# Nanobody edits against a DUF4031 domain-containing protein

The binding site on this DUF4031 domain-containing protein from Actinomycetota poses a mixed chemical problem. Nonpolar side chains lie among charged and polar groups on helices, strands and loops, so a binder has to cover greasy surface while compensating the polar atoms it shields from water.

Target sequence: MTVYVDDARIPARVGRLSSTWSHLFADTQDELHQFASRLGLRRSWFQDPTKTGKPFKAKPGSRAAQNWHYDVTEGKRRQAVALGAVEVSSREAVAIIDARHRAAMESAPAQGESA

Starting binder, a 119-residue nanobody: QLQLVESGGGLVQAGGSLRLSCTASGRSYYMGWFRQGPGKEREFVALIDVGDGDTYYADSVKGRFTISRDNAKNTLYLQMNSLKSEDTAVYYCAATRGYGYQEAEFAYWGKGTRVTVSS

This is the structural model for those sequences.
Amino acid sequence: MTVYVDDARIPARVGRLSSTWSHLFADTQDELHQFASRLGLRRSWFQDPTKTGKPFKAKPGSRAAQNWHYDVTEGKRRQAVALGAVEVSSREAVAIIDARHRAAMESAPAQGESA
Amino acid sequence: QLQLVESGGGLVQAGGSLRLSCTASGRSYYMGWFRQGPGKEREFVALIDVGDGDTYYADSVKGRFTISRDNAKNTLYLQMNSLKSEDTAVYYCAATRGYGYQEAEFAYWGKGTRVTVSS
Repeated sequence: MTVYVDDARIPARVGRLSSTWSHLFADTQDELHQFASRLGLRRSWFQDPTKTGKPFKAKPGSRAAQNWHYDVTEGKRRQAVALGAVEVSSREAVAIIDARHRAAMESAPAQGESA
Repeated sequence: QLQLVESGGGLVQAGGSLRLSCTASGRSYYMGWFRQGPGKEREFVALIDVGDGDTYYADSVKGRFTISRDNAKNTLYLQMNSLKSEDTAVYYCAATRGYGYQEAEFAYWGKGTRVTVSS
């Protein structure tokens, strides 16, 4: 559906190059992985906060757990936009993550599956 | 643009308690405490997600330290109990520019407040 890239532009070093990085994310992880592959990103660069988070792993069900993404340099950010990624501000990105977190918590599963 | 001002540091005996405060000039996504002991690299202590209130702690302080936030006062706290000499450090309040919490995402830092734990 939709892939997003934010405007974080956090200073980063990629090999010998200095750049900034921003966050690439999507409506679903499958869409994100497919888009990232088209962008030439390695799957091992995927950041799942519940599995690879530092300095600690996000708790399952937390807002932090919804912040799965790829980090992209400025060059990859420009390529992502050229391929159809939607630019969002950090505020807009947080609103998307908050809505995802709220939707995940909106319905509690039936306790003990008796319902 | 976000300013952070720590207070509450001082000299305390081992086994004692101390409460650090950090007043912020604006809102952030994650706020936390880092510390740097003598001759050591700066290390993570505690973090709070300003949005959902979840807290995270370094293993070395779990059960002894509690991070909290007063939204009305825009103030972050670190309650430090059962202090040990190893807790001696300059404690820094820090906040993220974005919604990630890796150390590189902490763009705003206070000047720090010194905590000395004597035996």

Numbering is sequential along each chain and follows no antibody scheme. All structures and binding outcomes here are computational estimates, and none has been measured. Each round makes one edit to the working design, the best so far, and is compared with it.

## Round 1: Y30L

Binder Y30, which rests against target A64, becomes leucine. Predicted affinity falls, and tyrosine stays. L30 has no steady target contact, and binder Y99 and Y101 lose contacts too, suggesting that the ring helps position other interface residues.

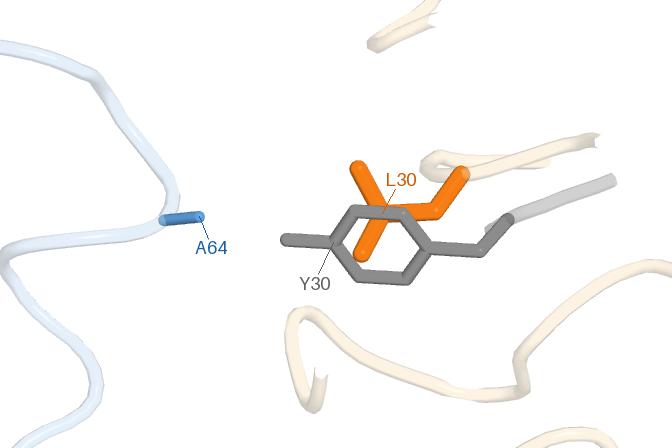
Y30L near target A64, with the old side chain gray, the new one orange and target residues blue. Here and below, any dashes link polar atoms that lie close in one sampled model; a bond that most other predictions lack is treated as absent in the text.

## Round 2: Y99F

Binder Y99 hydrogen-bonds to target D6 and contacts H23, N67, A93, V94 and I97. Phenylalanine removes its hydroxyl. The modelled interface improves, and Y99F joins the working design.

F99 gives up target D6 and V94, gains F25 and H69, and keeps a backbone hydrogen bond to N67. Binder Y30 and Q102 gain hydrogen bonds to target N67 and Q47, respectively. Without a hydroxyl to accommodate, the ring probably settles better among these aromatic and aliphatic side chains.

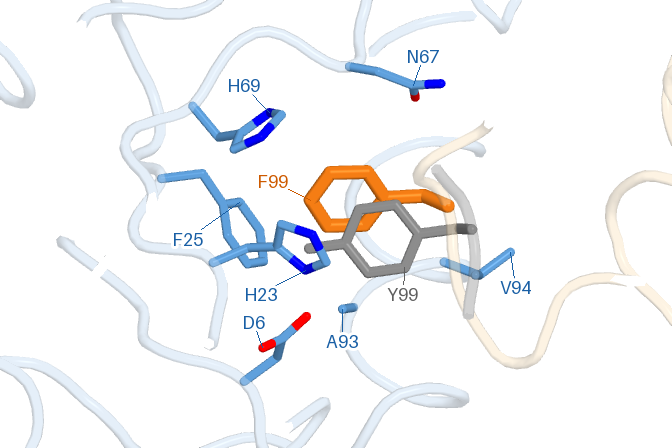
Y99F among target D6, H23, F25, N67 and H69.

## Round 3: Y56E

Glutamate replaces binder Y56, which lies against target F56, A58 and K59 and hydrogen-bonds to S62 and the K59 backbone. The variant ranks worse and is dropped. E56 still touches target F56 and forms a salt bridge with K59, but this apparently cannot replace the ring's broad packing and the hydrogen bonds.

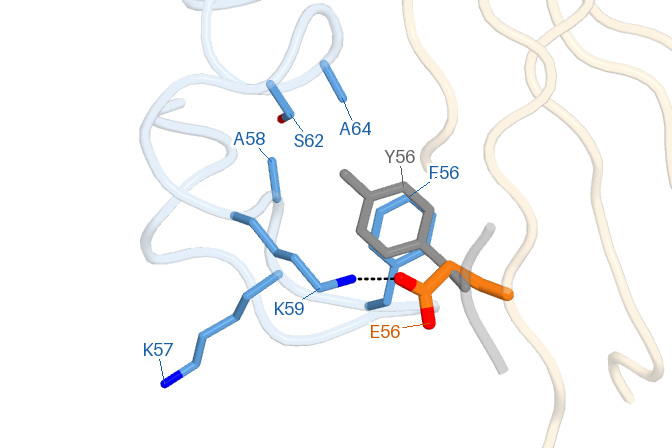
Y56E beside target F56, A58, K59 and S62.

## Round 4: D52E

Binder D52, hydrogen-bonded to the backbone of target R63, is lengthened to glutamate. Predicted binding is essentially unchanged, so aspartate stays. E52 touches target R63 and hydrogen-bonds to H101, while binder Y29 trades its backbone bond to R63 for packing. Gains and losses seem to cancel.

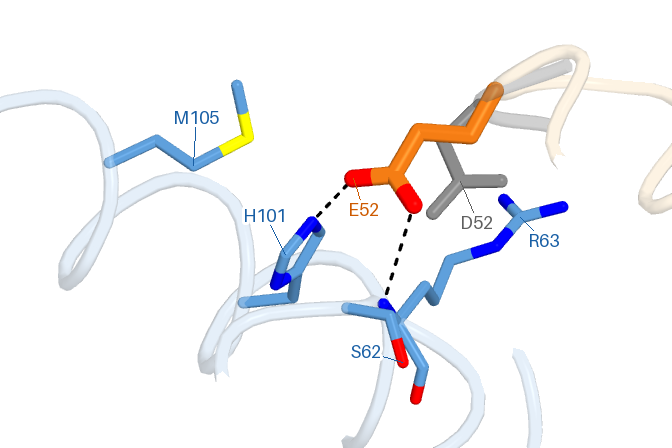
D52E near target R63 and H101.

## Round 5: E105F

Binder E105 touches target I10 and hydrogen-bonds to H23, close to the like-charged D71. With phenylalanine here, the modelled interface deteriorates sharply, and the edit is dropped. F105 contacts target I10 and D71 but loses the H23 bond. Pressing a bulky nonpolar ring against a carboxylate probably adds to that cost.

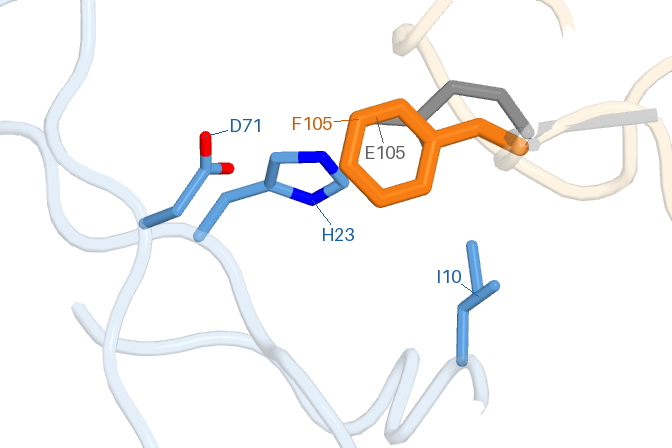
E105F beside target I10, H23 and D71.

## Round 6: D52L

Leucine replaces binder D52, removing the carboxylate that bonds to the backbone of target R63. The predicted effect is negative, and D52 remains. L52 only leans on R63, and binder Y29 and Y56 each lose a hydrogen bond. Since glutamate is tolerated, this position appears to need a hydrogen-bond acceptor.

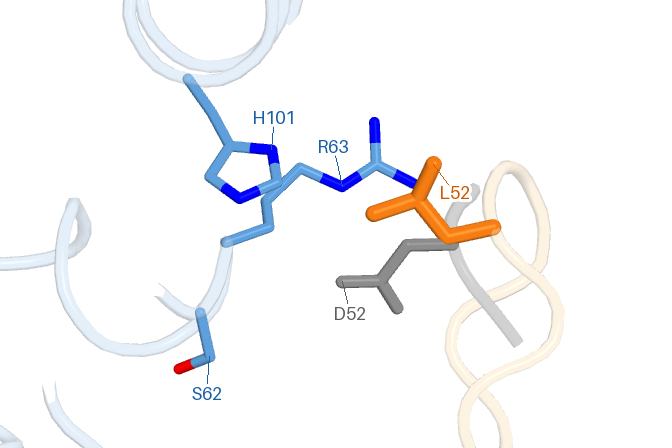
D52L near target S62, R63 and H101.

## Round 7: E105T

Threonine replaces binder E105, the partner of target I10 and H23. Predicted binding is reduced, so glutamate stays. T105 keeps only the I10 contact, and binder Q102 loses its bond to target Q47. Reaching H23 seems to matter more than relieving any repulsion from target D71.

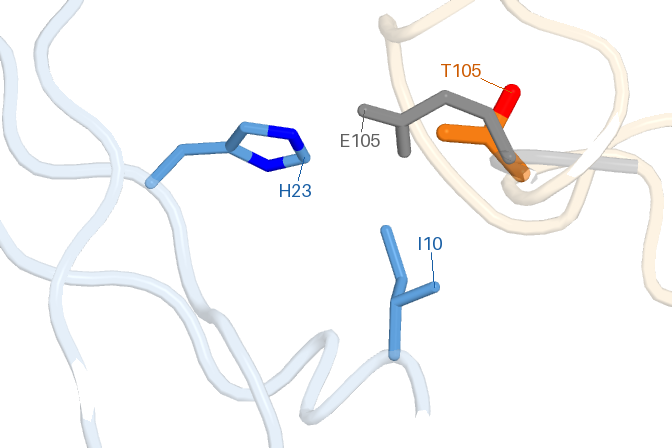
E105T beside target I10 and H23.

## Round 8: Y30V

Binder Y30, now hydrogen-bonded to target N67, becomes valine. This variant ranks worse and is set aside. V30 makes no lasting contact, and binder Y101 loses its hold on target K54 and the F56 backbone. Like leucine, valine probably lacks the shape and polarity to support this region.

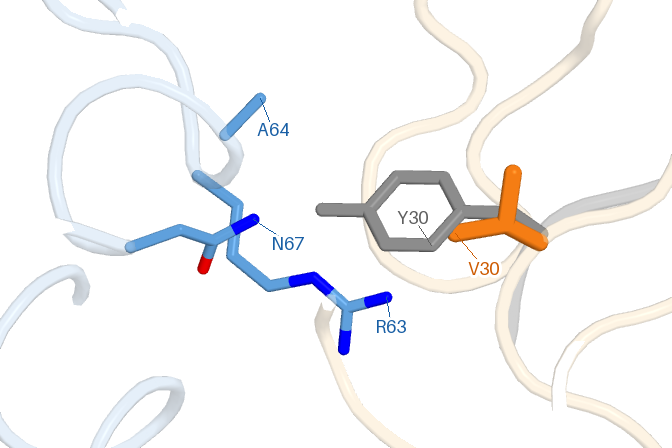
Y30V near target R63, A64 and N67.

## Round 9: Y101F

Binder Y101 contacts target P49, K54, P55, F56 and A64 and hydrogen-bonds to the F56 backbone. When it becomes phenylalanine, predicted affinity falls, so tyrosine is kept. F101 retains only target P49 and A64. The hydroxyl likely anchors the ring against this target loop.

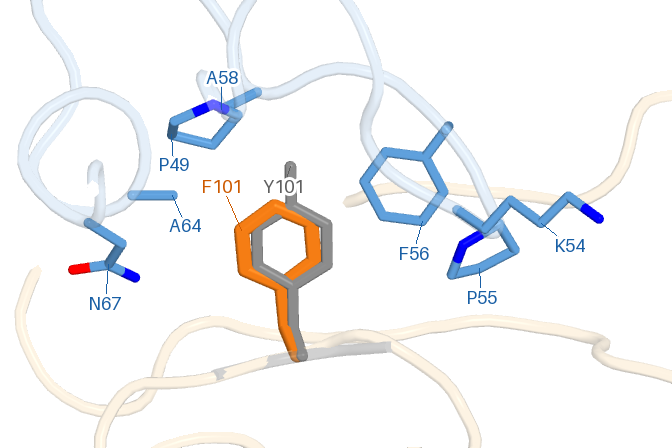
Y101F among target P49, K54, P55, F56 and A64.

## Round 10: Y30H

Histidine replaces binder Y30, the hydrogen-bond partner of target N67. The variant ranks about the same and is not adopted. H30 only grazes N67, yet other contacts hold. A flat, polar ring may provide support that leucine and valine cannot.

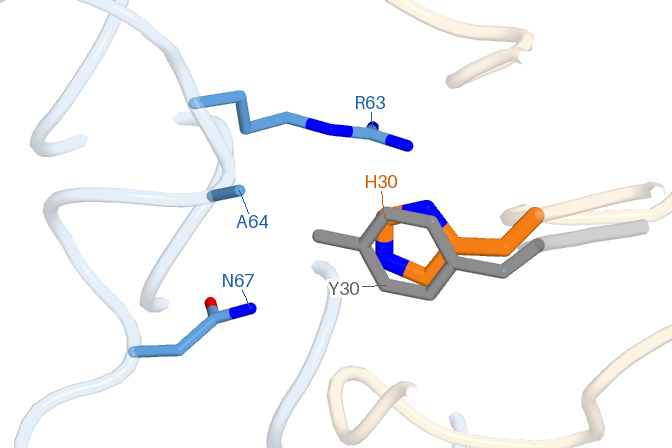
Y30H near target R63, A64 and N67.

## Round 11: Q102S

Binder Q102, hydrogen-bonded to target Q47, is shortened to serine. The predicted effect is neutral, and glutamine stays. S102 merely brushes target K54 and P55, suggesting that the Q47 bond contributes little.

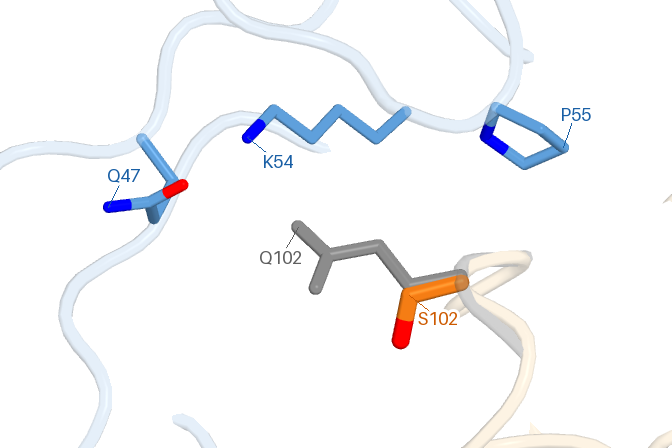
Q102S near target Q47, K54 and P55.

## Round 12: Y29V

Valine replaces binder Y29, which touches target V94 and bonds through its own backbone to target R63. Predicted affinity rises, and the working design becomes Y29V+Y99F. V29 makes the same contacts, so they do not explain the gain.

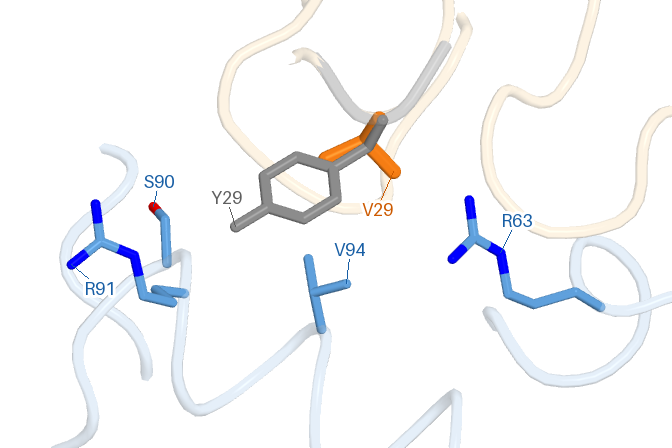
Y29V beside target R63 and V94.

## Round 13: V29R

Binder V29, in contact with target R63 and V94, becomes arginine. Predicted binding holds about level, and valine remains. R29 forms a salt bridge with target D98 but sits near the positive R63, while binder T55 and Y56 lose contacts. These costs may offset the new ion pair.

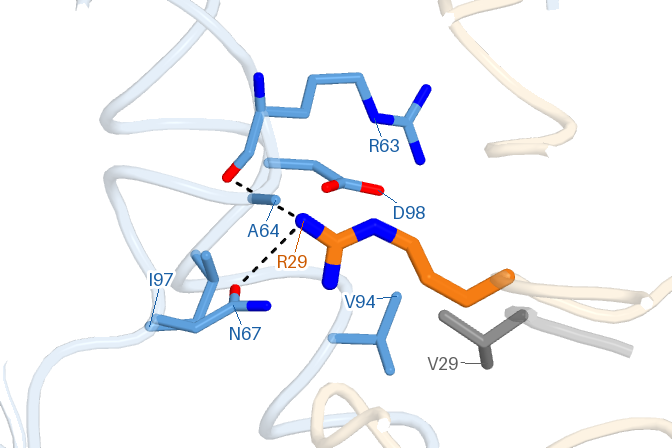
V29R among target R63, V94 and D98.

## Round 14: Q102R

Arginine replaces binder Q102, which now only skims target Q47 and K54. The ranking hardly moves, so glutamine is retained. R102 pairs with the charge of target D71, while binder Y30 loses contact with target A64. As serine is also tolerated, this side chain probably matters little.

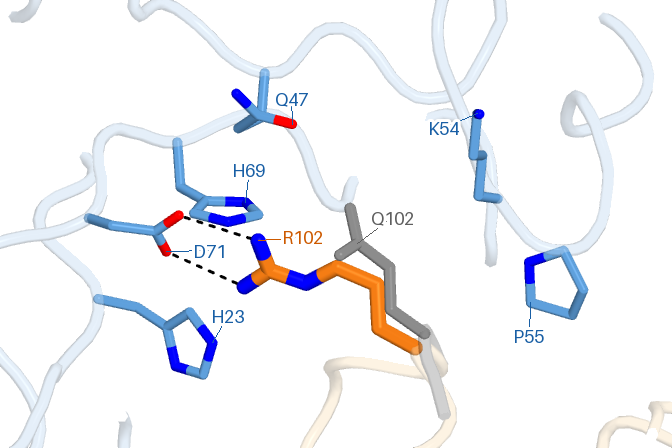
Q102R near target Q47, K54 and D71.

## Round 15: Y101Q

Binder Y101, now lying against target P49, K54 and P55 and bonded to the F56 backbone, becomes glutamine. The modelled interface deteriorates, and the edit is discarded. Q101 touches target F56 and hydrogen-bonds to N67 but leaves the other loop residues. Together with Y101F, this suggests that both ring and hydroxyl matter.

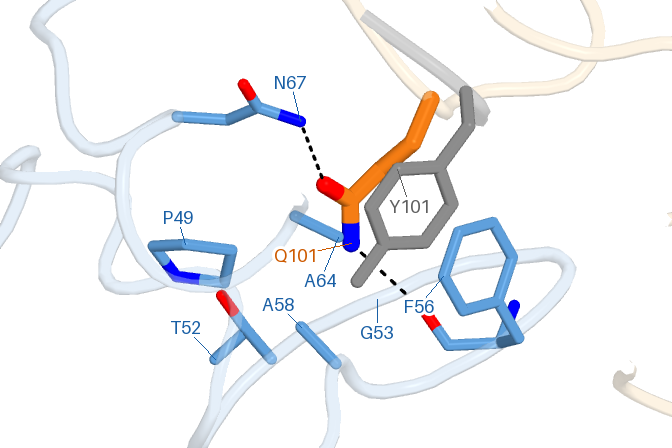
Y101Q among target P49, F56 and N67.

## Round 16: T55S

Serine replaces binder T55, whose backbone hydrogen-bonds to target K59. Predicted affinity is about the same, and threonine stays. S55 keeps the bond, which presumably does not depend on the missing methyl group.

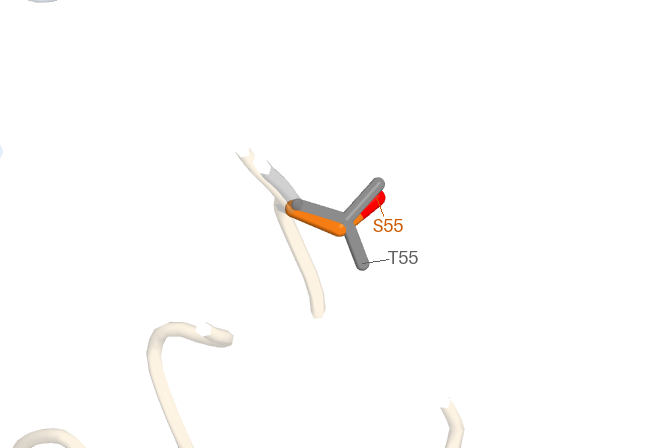
T55S, with no target residue close enough to draw.

## Round 17: F99Y

Binder F99, nestled among target H23, F25, N67, H69, A93 and I97, reverts to tyrosine. Predicted binding is reduced, and phenylalanine is kept. Y99 retains only target N67 and I97. As in round 2, the hydroxyl appears to keep the ring from seating fully.

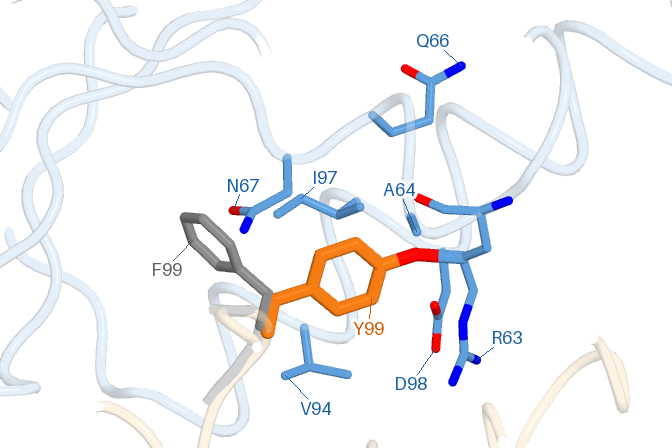
F99Y near target N67, V94 and I97.

## Y29V+Y99F

The best design overall is Y29V+Y99F. It ranks far better than the start, and its interface is predicted with confidence.

Final sequence: QLQLVESGGGLVQAGGSLRLSCTASGRSVYMGWFRQGPGKEREFVALIDVGDGDTYYADSVKGRFTISRDNAKNTLYLQMNSLKSEDTAVYYCAATRGFGYQEAEFAYWGKGTRVTVSS

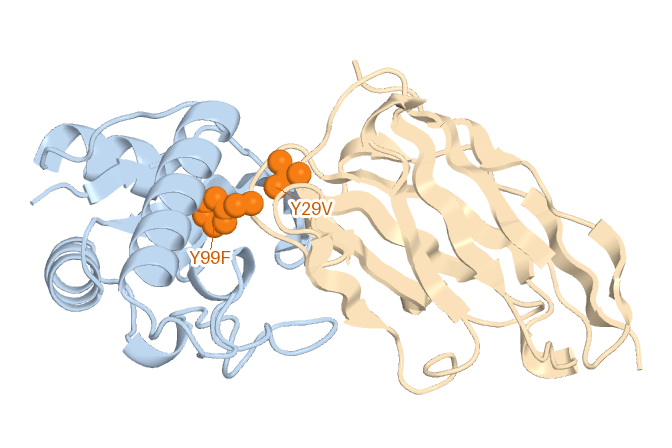
The final complex, with the target pale blue, the binder pale orange and the Y29V+Y99F side chains as orange spheres.

## What this target wants from a binder

The predictions favor an interface carried by aromatic residues, each matched to its surroundings. Binder position 99 prefers phenylalanine, without a hydroxyl, against target H23, F25, H69 and I97. Binder positions 56 and 101 favor tyrosine, which both covers the target loop around F56 and hydrogen-bonds to its backbone. Binder position 30 accepts a polar ring, either tyrosine or histidine.

Around these residues, the models favor a binder with an acidic side chain at 52 and glutamate at 105 to reach target H23. Valine outranks tyrosine at binder position 29, with arginine about equal to valine, while 55 and 102 tolerate the edits tried.

The predictions argue against aliphatic residues at binder positions 30 and 52, against shortening 105, and especially against phenylalanine there. A new salt bridge alone is no reason to keep an edit, since those formed from binder positions 29, 56 and 102 bring no net gain in predicted binding.